Antibody mutations at the surface of a CHCH domain-containing protein

The target is a CHCH domain-containing protein from a bony vertebrate, or possibly one domain of it. Its site is mostly helical and mixes hydrophobic, polar and charged side chains.

Target sequence: MASPSPHDRSRKDDEDDPVEQMISRTGCAELHYAVQECMAEHQDWRACQNQVRSFKDCMINFQNARKEQLMLLMAL

Starting antibody Fv: VH: QVQLVQSGAEVKKPGASVKVSCKASGYTSQLTLINWMRQAPGQGLEWMGWIYTENGMTTYADKFQGRVTFTLDTSISTAYMELSRLRSDDTAVYYCARHLFDTGLGFDYWGQGTLVTVSS VL: DVVMTQSPLSLPVTLGQPASISCRSSQSLLDSDGNNYLHWYLQKPGQSPQLLIYLASNRFSGVPDRFSGSGSGTDFTLKISRVEAEDVGVYYCMQFLQSPATFGQGTKLEIK

Modelled complex:
């Protein structure tokens, strides 16, 4: 019953792109896809600012947690 | 140290096409639109559209729809603008500009411009 | 399309004197997020445009504090408190609340 997707471009973009691989390690990848999906649907960056905010907040939270972790390791 | 570096000046005949490159460096963002503008000699700025660098999605101003194509080569961080069926009133300096669509900054960094001259 | 109208189109100014440039839009640029999507650019002779003011009133990094932007809705103003020789060029307002992005006609600032 499953039909193949005619649009497998997400594989190329996500798995081979060093930036996408880095984002996957942050735990923010689904929020990043949500931005791309909103842009594809609306073709309007203004309409996608909620998705952008969620992704940006996720990335900022990851960066802050990593900074705290690195400060902890440097105190060893 | 953010830079957008464009390809060199071009001279074309009416009916030809031109392809201008725009290489980005000094930043990384998944929320980048590369916008294209042009400026005819002694005239103001005109927006042509943008390309989303993450997935290649494009928007074109109505005036250019059907004649302009934006593309990417992500392996070299380069965007391209191709304008076809050139005519003399396409003579202009063409600019690329960065738009980080999460910042509200508008077009914060511009390429140096590429003069395209269309003459018989 | 949102029409952007600047005045004056030519602005001769004595060094050290203030300058003011008006930009009016055919539609409100105030979004529901509380921001006005109006930006100001300076194009110095022979150069690419450079960002001065974003979202009507915020100075971009490195822009001297003699530049200020104000206004909301459809009426916006760029002010230079004391014009310096390096301020010569063409000033553009731009909106990008709606596609297409649209620019004013430009205001050429010259030292007289």
């Amino acid at each position: 019953m499953a039909s193949p997707s005619p649009h497998d471009r997400s594989r190329k973009d996500d798995e081979d792109d060093p930036v996408e691989q880095m984002i996957s390690r942050t735990g923010c990848a689904e929020l990043h896809y949500a931005v791309q999906e909103c842009m594809a649907e609306h073709q309007d960056w203004r309409a996608c600012q909620n998705q952008v905010r969620s992704f940006k907040d996720c990335m900022i939270n990851f960066q802050n947690a990593r900074k705290e972790q690195l400060m902890l390791l440097m105190a060893l | 140290q953010v830079q957008l570096v464009q390809s060199g000046a071009e001279v074309k005949k009416p009916g030809a096409s031109v392809k201008v490159s725009c290489k980005a460096s000094g930043y990384t963002s998944q929320l980048t639109l590369i916008n294209w503008m042009r400026q005819a000699p002694g005239q103001g700025l005109e927006w042509m559209g943008w390309i989303y660098t993450e997935n290649g999605m494009t928007t074109y101003a109505d005036k250019f729809q059907g004649r302009v194509t934006f593309t990417l080569d992500t392996s070299i961080s380069t965007a391209y603008m191709e304008l076809s069926r050139l005519r003399s009133d396409d003579t202009a300096v063409y600019y690329c500009a960065r738009h980080l669509f999460d910042t509200g900054l508008g077009f914060d960094y511009w390429g140096q411009g590429t003069l395209v001259t269309v003459s018989s | 399309d949102v029409v952007m109208t600047q005045s004056p189109l030519s602005l001769p100014v004595t060094l050290g004197q203030p300058a003011s440039i008006s930009c009016r839009s055919s539609q409100s640029l105030l979004d529901s997020d509380g921001n006005n999507y109006l930006h100001w650019y300076l194009q110095k002779p022979g150069q690419s445009p450079q960002l001065l003011i974003y979202l009507a009133s915020n100075r971009f990094s490195g822009v001297p504090d003699r530049f200020s932007g104000s206004g909301s809705g459809t009426d916006f103003t760029l002010k230079i408190s004391r014009v310096e020789a390096e301020d010569v060029g063409v000033y553009y307002c731009m909106q990008f609340l709606q596609s297409p992005a649209t620019f004013g006609q430009g205001t050429k600032l010259e030292i007289k």

Residues are numbered sequentially along each chain. All structures and binding outcomes here are computed rather than measured.

1. The starting design is the first incumbent, and its heavy-chain Tyr52 rests against target Met39. With Tyr52→Leu, is predicted binding tightened or loosened? Result: Greatly loosened, by the look of it. No reliable bound arrangement emerges, suggesting that leucine cannot replace the broad aromatic side chain.

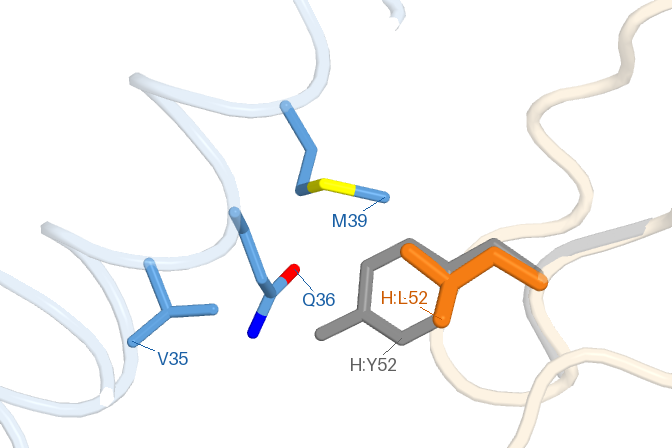
Heavy-chain Tyr52→Leu overlaid on the incumbent's pose, with the old side chain gray, the new one orange, and target Val35, Gln36 and Met39 blue. The close-ups each come from a single predicted structure, whose polar contacts are dashed; some don't hold up in repeat predictions, and the text doesn't count them.

2. Heavy-chain Glu54 touches target His32 and Gln36 and lies near target Asp17. Is Glu54→Ser a gain or a loss for binding? Result: A predicted gain, making this the incumbent. Serine only grazes His32 and Gln36, so the benefit probably comes from removing a negative charge beside Asp17.

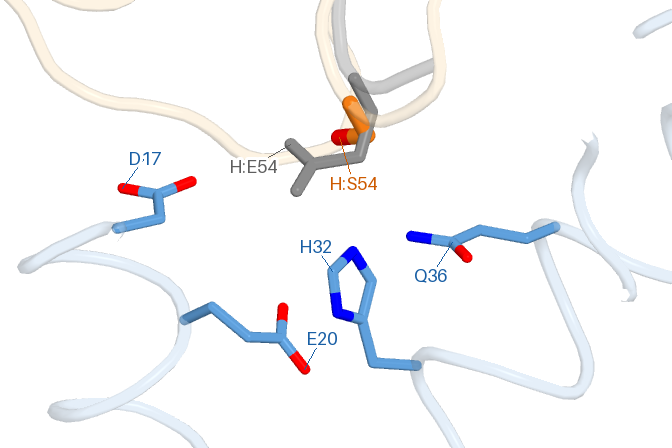
Heavy-chain Glu54→Ser with target Asp17, His32 and Gln36.

3. Heavy-chain Gln30 contacts target Val19, Ile23 and Phe55 and hydrogen-bonds to His32, while heavy-chain Leu31 meets target Val52 and Phe55. What do Gln30→Thr and Leu31→Trp together do to engagement? Result: Much weaker predicted engagement, with no dependable placement. Tryptophan may be too bulky, though either mutation could be responsible.

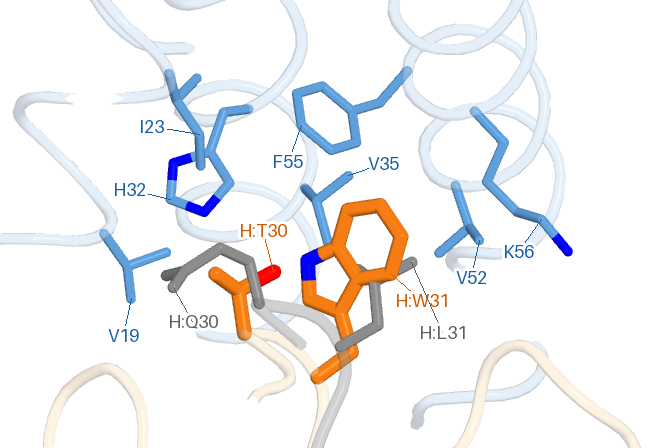
Heavy-chain Gln30→Thr and Leu31→Trp with target His32, Val52 and Phe55.

4. Heavy-chain Tyr52 now lies against target Gln36 and Met39. True or false: Tyr52→Asn would boost affinity? Result: False; predicted affinity falls sharply. The complex cannot be confidently modelled, again suggesting that a smaller side chain cannot supply the ring's packing.

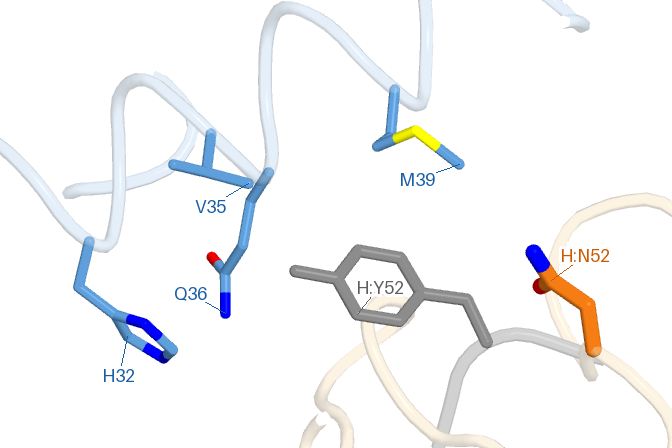
Heavy-chain Tyr52→Asn with target Gln36 and Met39.

5. Light-chain Phe96 touches target Trp45. Does Phe96→Asp tighten or loosen binding? Result: Binding is predicted to tighten, and this design becomes the incumbent. Aspartate still touches Trp45, so the contacts do not explain the gain.

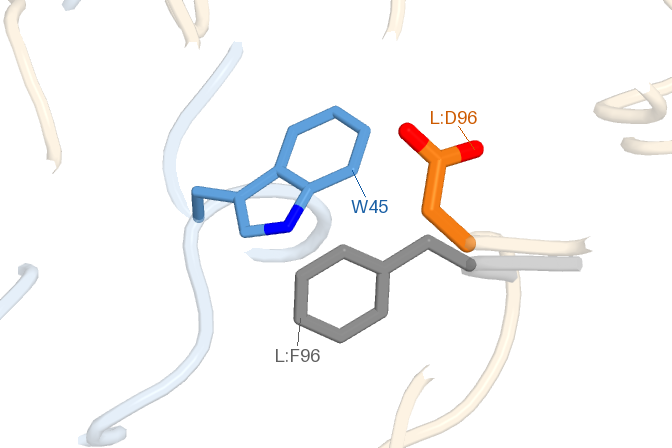
Light-chain Phe96→Asp with target Trp45.

6. Heavy-chain Thr59 grazes target Gln43, and heavy-chain Asp102 forms a salt bridge with target Lys56. Is Thr59→Val with Asp102→Asn a gain or a loss? Result: A predicted loss. Valine settles against Gln43 and asparagine stays beside Lys56, but the salt bridge disappears, as does one between light-chain Asp33 and target Arg46. Lost charge pairing probably outweighs the added packing.

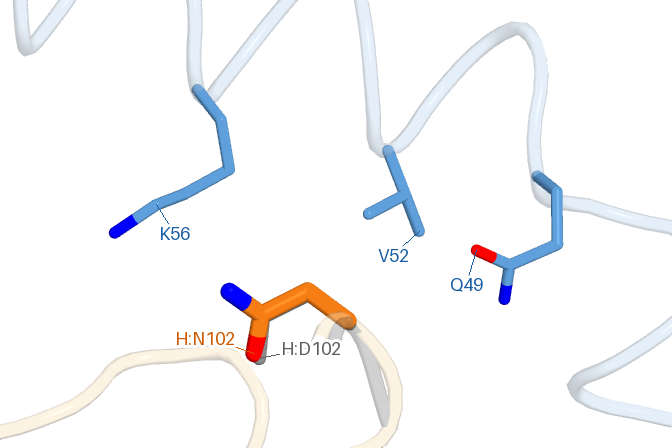
Heavy-chain Asp102→Asn with target Gln49, Val52 and Lys56.

7. Heavy-chain Leu33 meets target Trp45, while heavy-chain Phe101 nestles among target Val35, Met39, Trp45 and Val52. What follows for engagement from Leu33→Ile plus Phe101→Leu? Result: Much weaker engagement is expected. Isoleucine retains Trp45, but Leu101 misses Val35, and the light chain loses a salt bridge and a hydrogen bond to target Arg46. An underfilled hydrophobic patch is plausible, though neither mutation is tested alone.

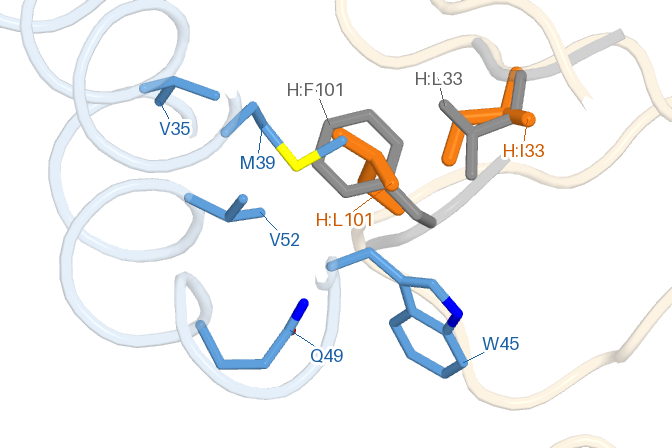
Heavy-chain Leu33→Ile and Phe101→Leu with target Val35, Met39, Trp45 and Val52.

8. Heavy-chain His99 sits against target Trp45. True or false: His99→Tyr would raise affinity? Result: False; computed affinity drops steeply. Tyrosine keeps the Trp45 contact, but heavy-chain Leu33 loses it. Light-chain Asp31 and Asp33 lose their salt bridges to target Arg46, which gains backbone hydrogen bonds with light-chain Asp96 and Leu97. The larger ring may disturb its neighbours.

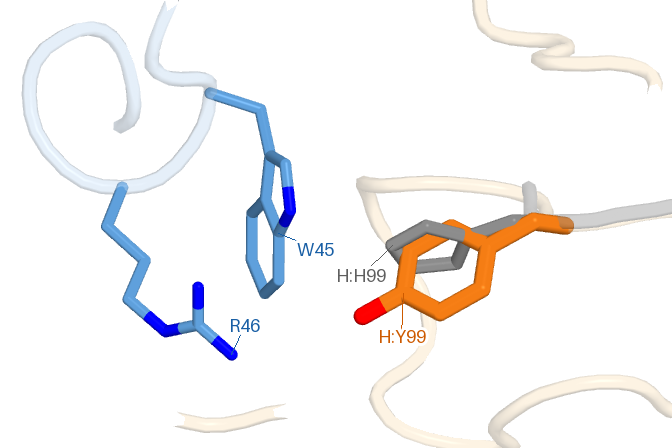
Heavy-chain His99→Tyr with target Trp45 and Arg46.

9. Heavy-chain Gln30 touches target Ile23, His32 and Phe55, and light-chain Asp31 forms a salt bridge with target Arg46. With Gln30→Ser and Asp31→Tyr, is modelled binding tightened or loosened? Result: Tightened, by the look of it, giving a new incumbent. Ser30 hydrogen-bonds to His32, as does heavy-chain Ser54; Tyr31 lies against Arg46; and heavy-chain Thr28 reaches target Val19. Either the new hydrogen bonds or aromatic packing against arginine could explain the gain.

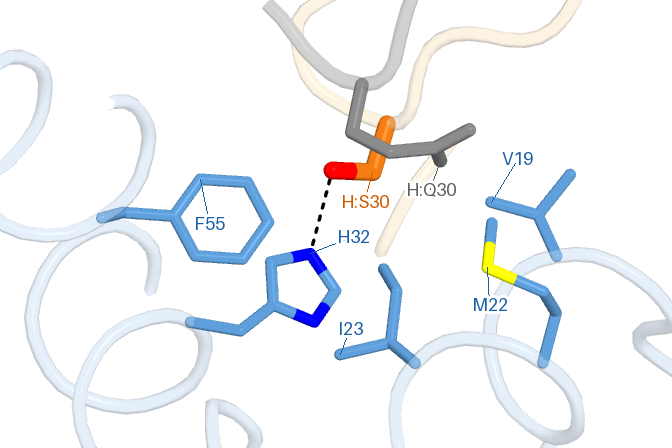
Heavy-chain Gln30→Ser with target Val19, Ile23, His32 and Phe55.

10. Heavy-chain Ser54 hydrogen-bonds to target His32 and touches Gln36, while heavy-chain His99 meets target Trp45. Would you call Ser54→Asn with His99→Gly a gain or a loss? Result: A large predicted loss. Asparagine hydrogen-bonds to both His32 and Gln36, but glycine makes no lasting target contact. The gap beside Trp45 is the likelier cause.

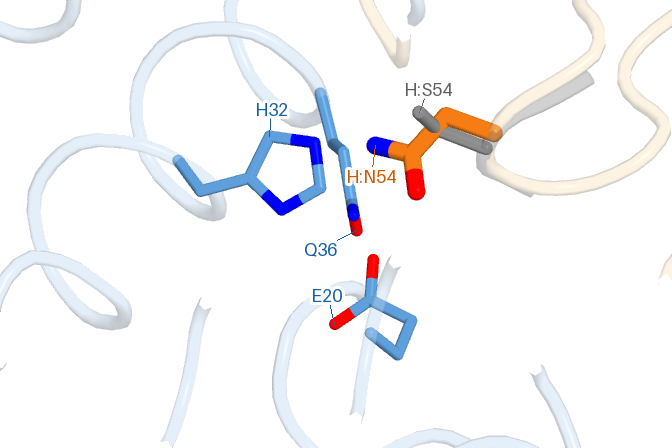
Heavy-chain Ser54→Asn with target His32 and Gln36.

11. Heavy-chain Met57 covers target Met39, Ala40 and Gln43. What does Met57→Val mean for engagement? Result: Little predicted change, so the incumbent stays. Valine reaches the same residues, suggesting that a shorter hydrophobic side chain suffices.

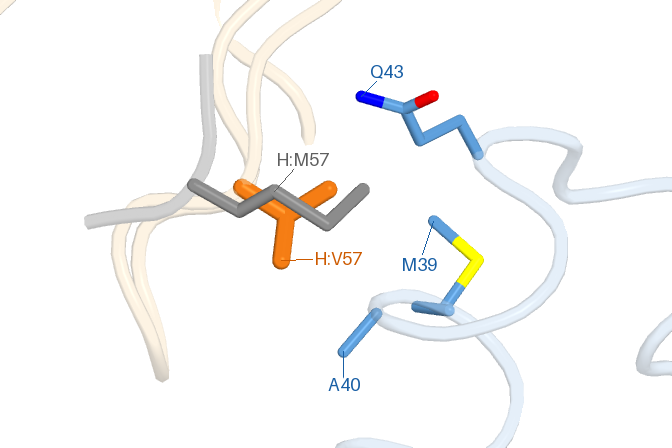
Heavy-chain Met57→Val with target Met39, Ala40 and Gln43.

12. Heavy-chain Thr28 contacts target Val19, and heavy-chain Asp102 pairs with target Lys56. True or false: Thr28→Tyr with Asp102→Leu would boost affinity? Result: False; predicted affinity is far lower, and no convincing complex emerges. Leucine cannot form the salt bridge and tyrosine may crowd Val19, but their effects cannot be separated.

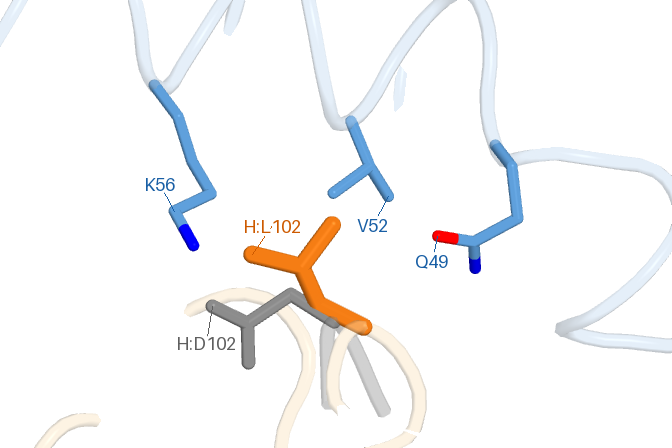
Heavy-chain Asp102→Leu overlaid on the incumbent's pose, with target Gln49, Val52 and Lys56.

13. Light-chain Asp96 now makes a backbone hydrogen bond to target Arg46. Does the reversal Asp96→Phe tighten or loosen predicted binding? Result: Seemingly neither, and the incumbent keeps aspartate. The backbone bond survives, which may explain why the side chain matters little now, despite the gain in design 5.

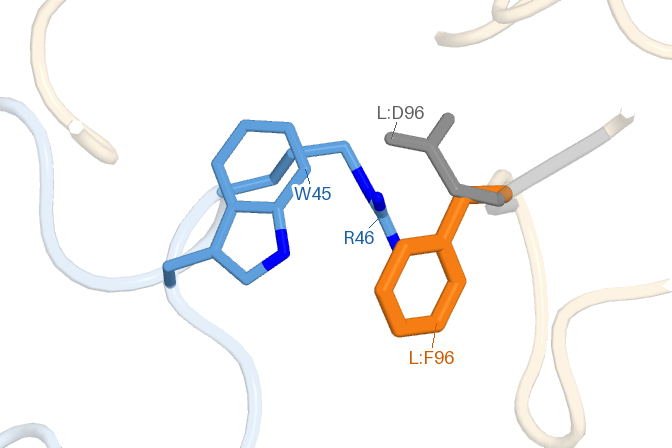
Light-chain Asp96→Phe with target Trp45 and Arg46.

14. Heavy-chain Tyr52 touches target Gln36 and Met39, while heavy-chain Asp102 bridges to target Lys56. Is Tyr52→Phe with Asp102→Arg a gain or a loss? Result: A large computed loss. Phenylalanine preserves the ring's contacts, whereas arginine leaves Lys56 and merely brushes target Trp45. Charge reversal is the likely cause, although the missing hydroxyl could contribute.

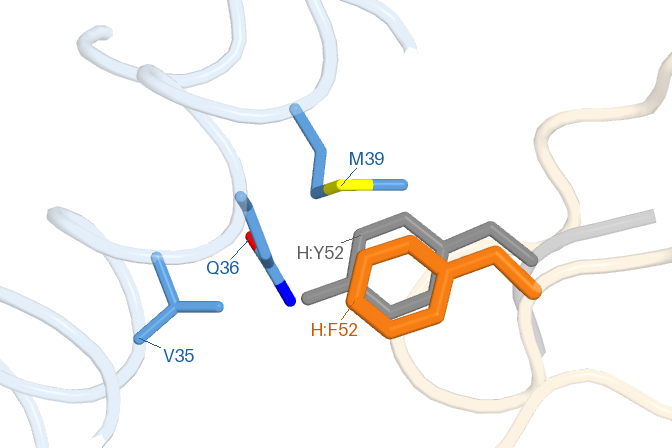
Heavy-chain Tyr52→Phe with target Val35, Gln36 and Met39.

15. Light-chain Tyr37 leans on target Trp45 and Arg46. How does Tyr37→Asn affect modelled engagement? Result: Probably no change, and the incumbent stands. Asparagine hydrogen-bonds to Arg46 and light-chain Asp96 gains a salt bridge to it, perhaps offsetting the lost packing.

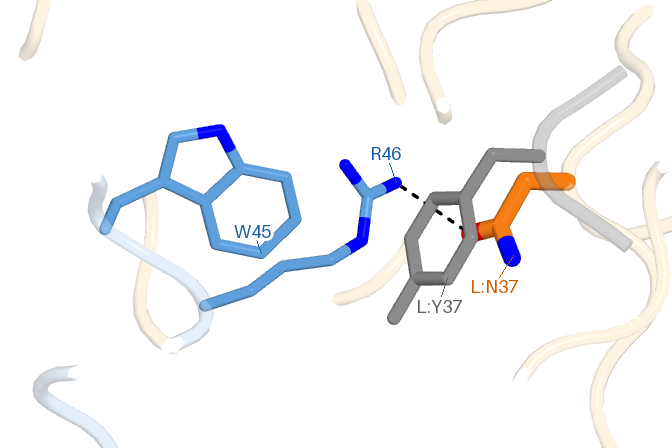
Light-chain Tyr37→Asn with target Trp45 and Arg46.

16. Light-chain Tyr37 again starts against target Trp45 and Arg46. True or false: Tyr37→Leu would raise affinity? Result: False; predicted affinity stays about level, and tyrosine is kept. Leucine scarcely reaches Trp45, and the antibody shifts. Light-chain Asp96 now meets Trp45, and light-chain Tyr31 trades packing against Arg46 for a hydrogen bond to its backbone, which may compensate.

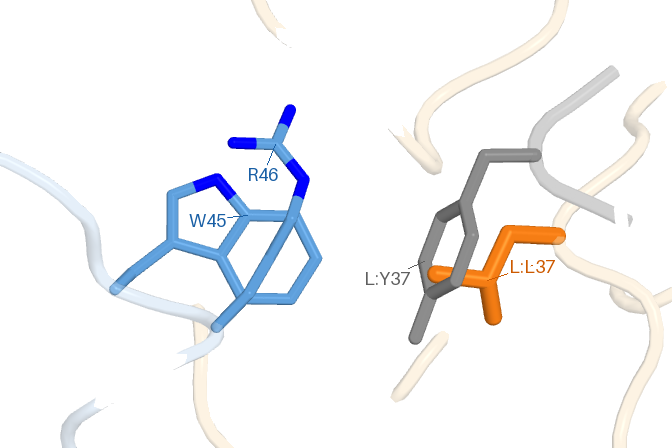
Light-chain Tyr37→Leu with target Trp45 and Arg46.

The best overall is design 9, predicted to bind far better than the start, with moderate confidence in its interface. It carries heavy-chain Gln30→Ser and Glu54→Ser and light-chain Asp31→Tyr and Phe96→Asp.

Final sequence: VH: QVQLVQSGAEVKKPGASVKVSCKASGYTSSLTLINWMRQAPGQGLEWMGWIYTSNGMTTYADKFQGRVTFTLDTSISTAYMELSRLRSDDTAVYYCARHLFDTGLGFDYWGQGTLVTVSS VL: DVVMTQSPLSLPVTLGQPASISCRSSQSLLYSDGNNYLHWYLQKPGQSPQLLIYLASNRFSGVPDRFSGSGSGTDFTLKISRVEAEDVGVYYCMQDLQSPATFGQGTKLEIK

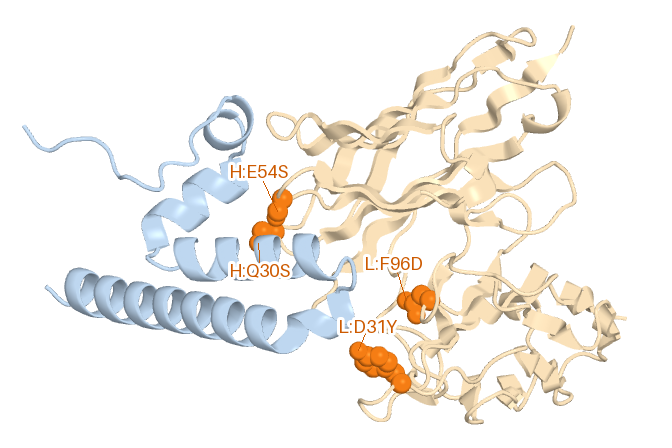
The final complex, with the target pale blue, the antibody pale orange, and side chains that differ from the start as orange spheres.

For this target, the predictions favor a core of heavy-chain rings: Tyr52 against target Gln36 and Met39, His99 against target Trp45, and Phe101 among target Val35, Met39, Trp45 and Val52. They also favor an acidic heavy-chain residue 102 opposite target Lys56, although the evidence for 101 and 102 comes from paired mutations. Near target His32, they favor small, neutral serine at heavy-chain 54, and also at heavy-chain 30 when accompanied by light-chain Tyr31 against target Arg46. Heavy-chain 57 and light-chain 37 and 96 tolerate the replacements tried in the final design. The predictions argue against negative charge near target Asp17, smaller nonaromatic residues at heavy-chain 52, tyrosine and probably glycine at heavy-chain 99, and giving up the salt bridge to target Lys56.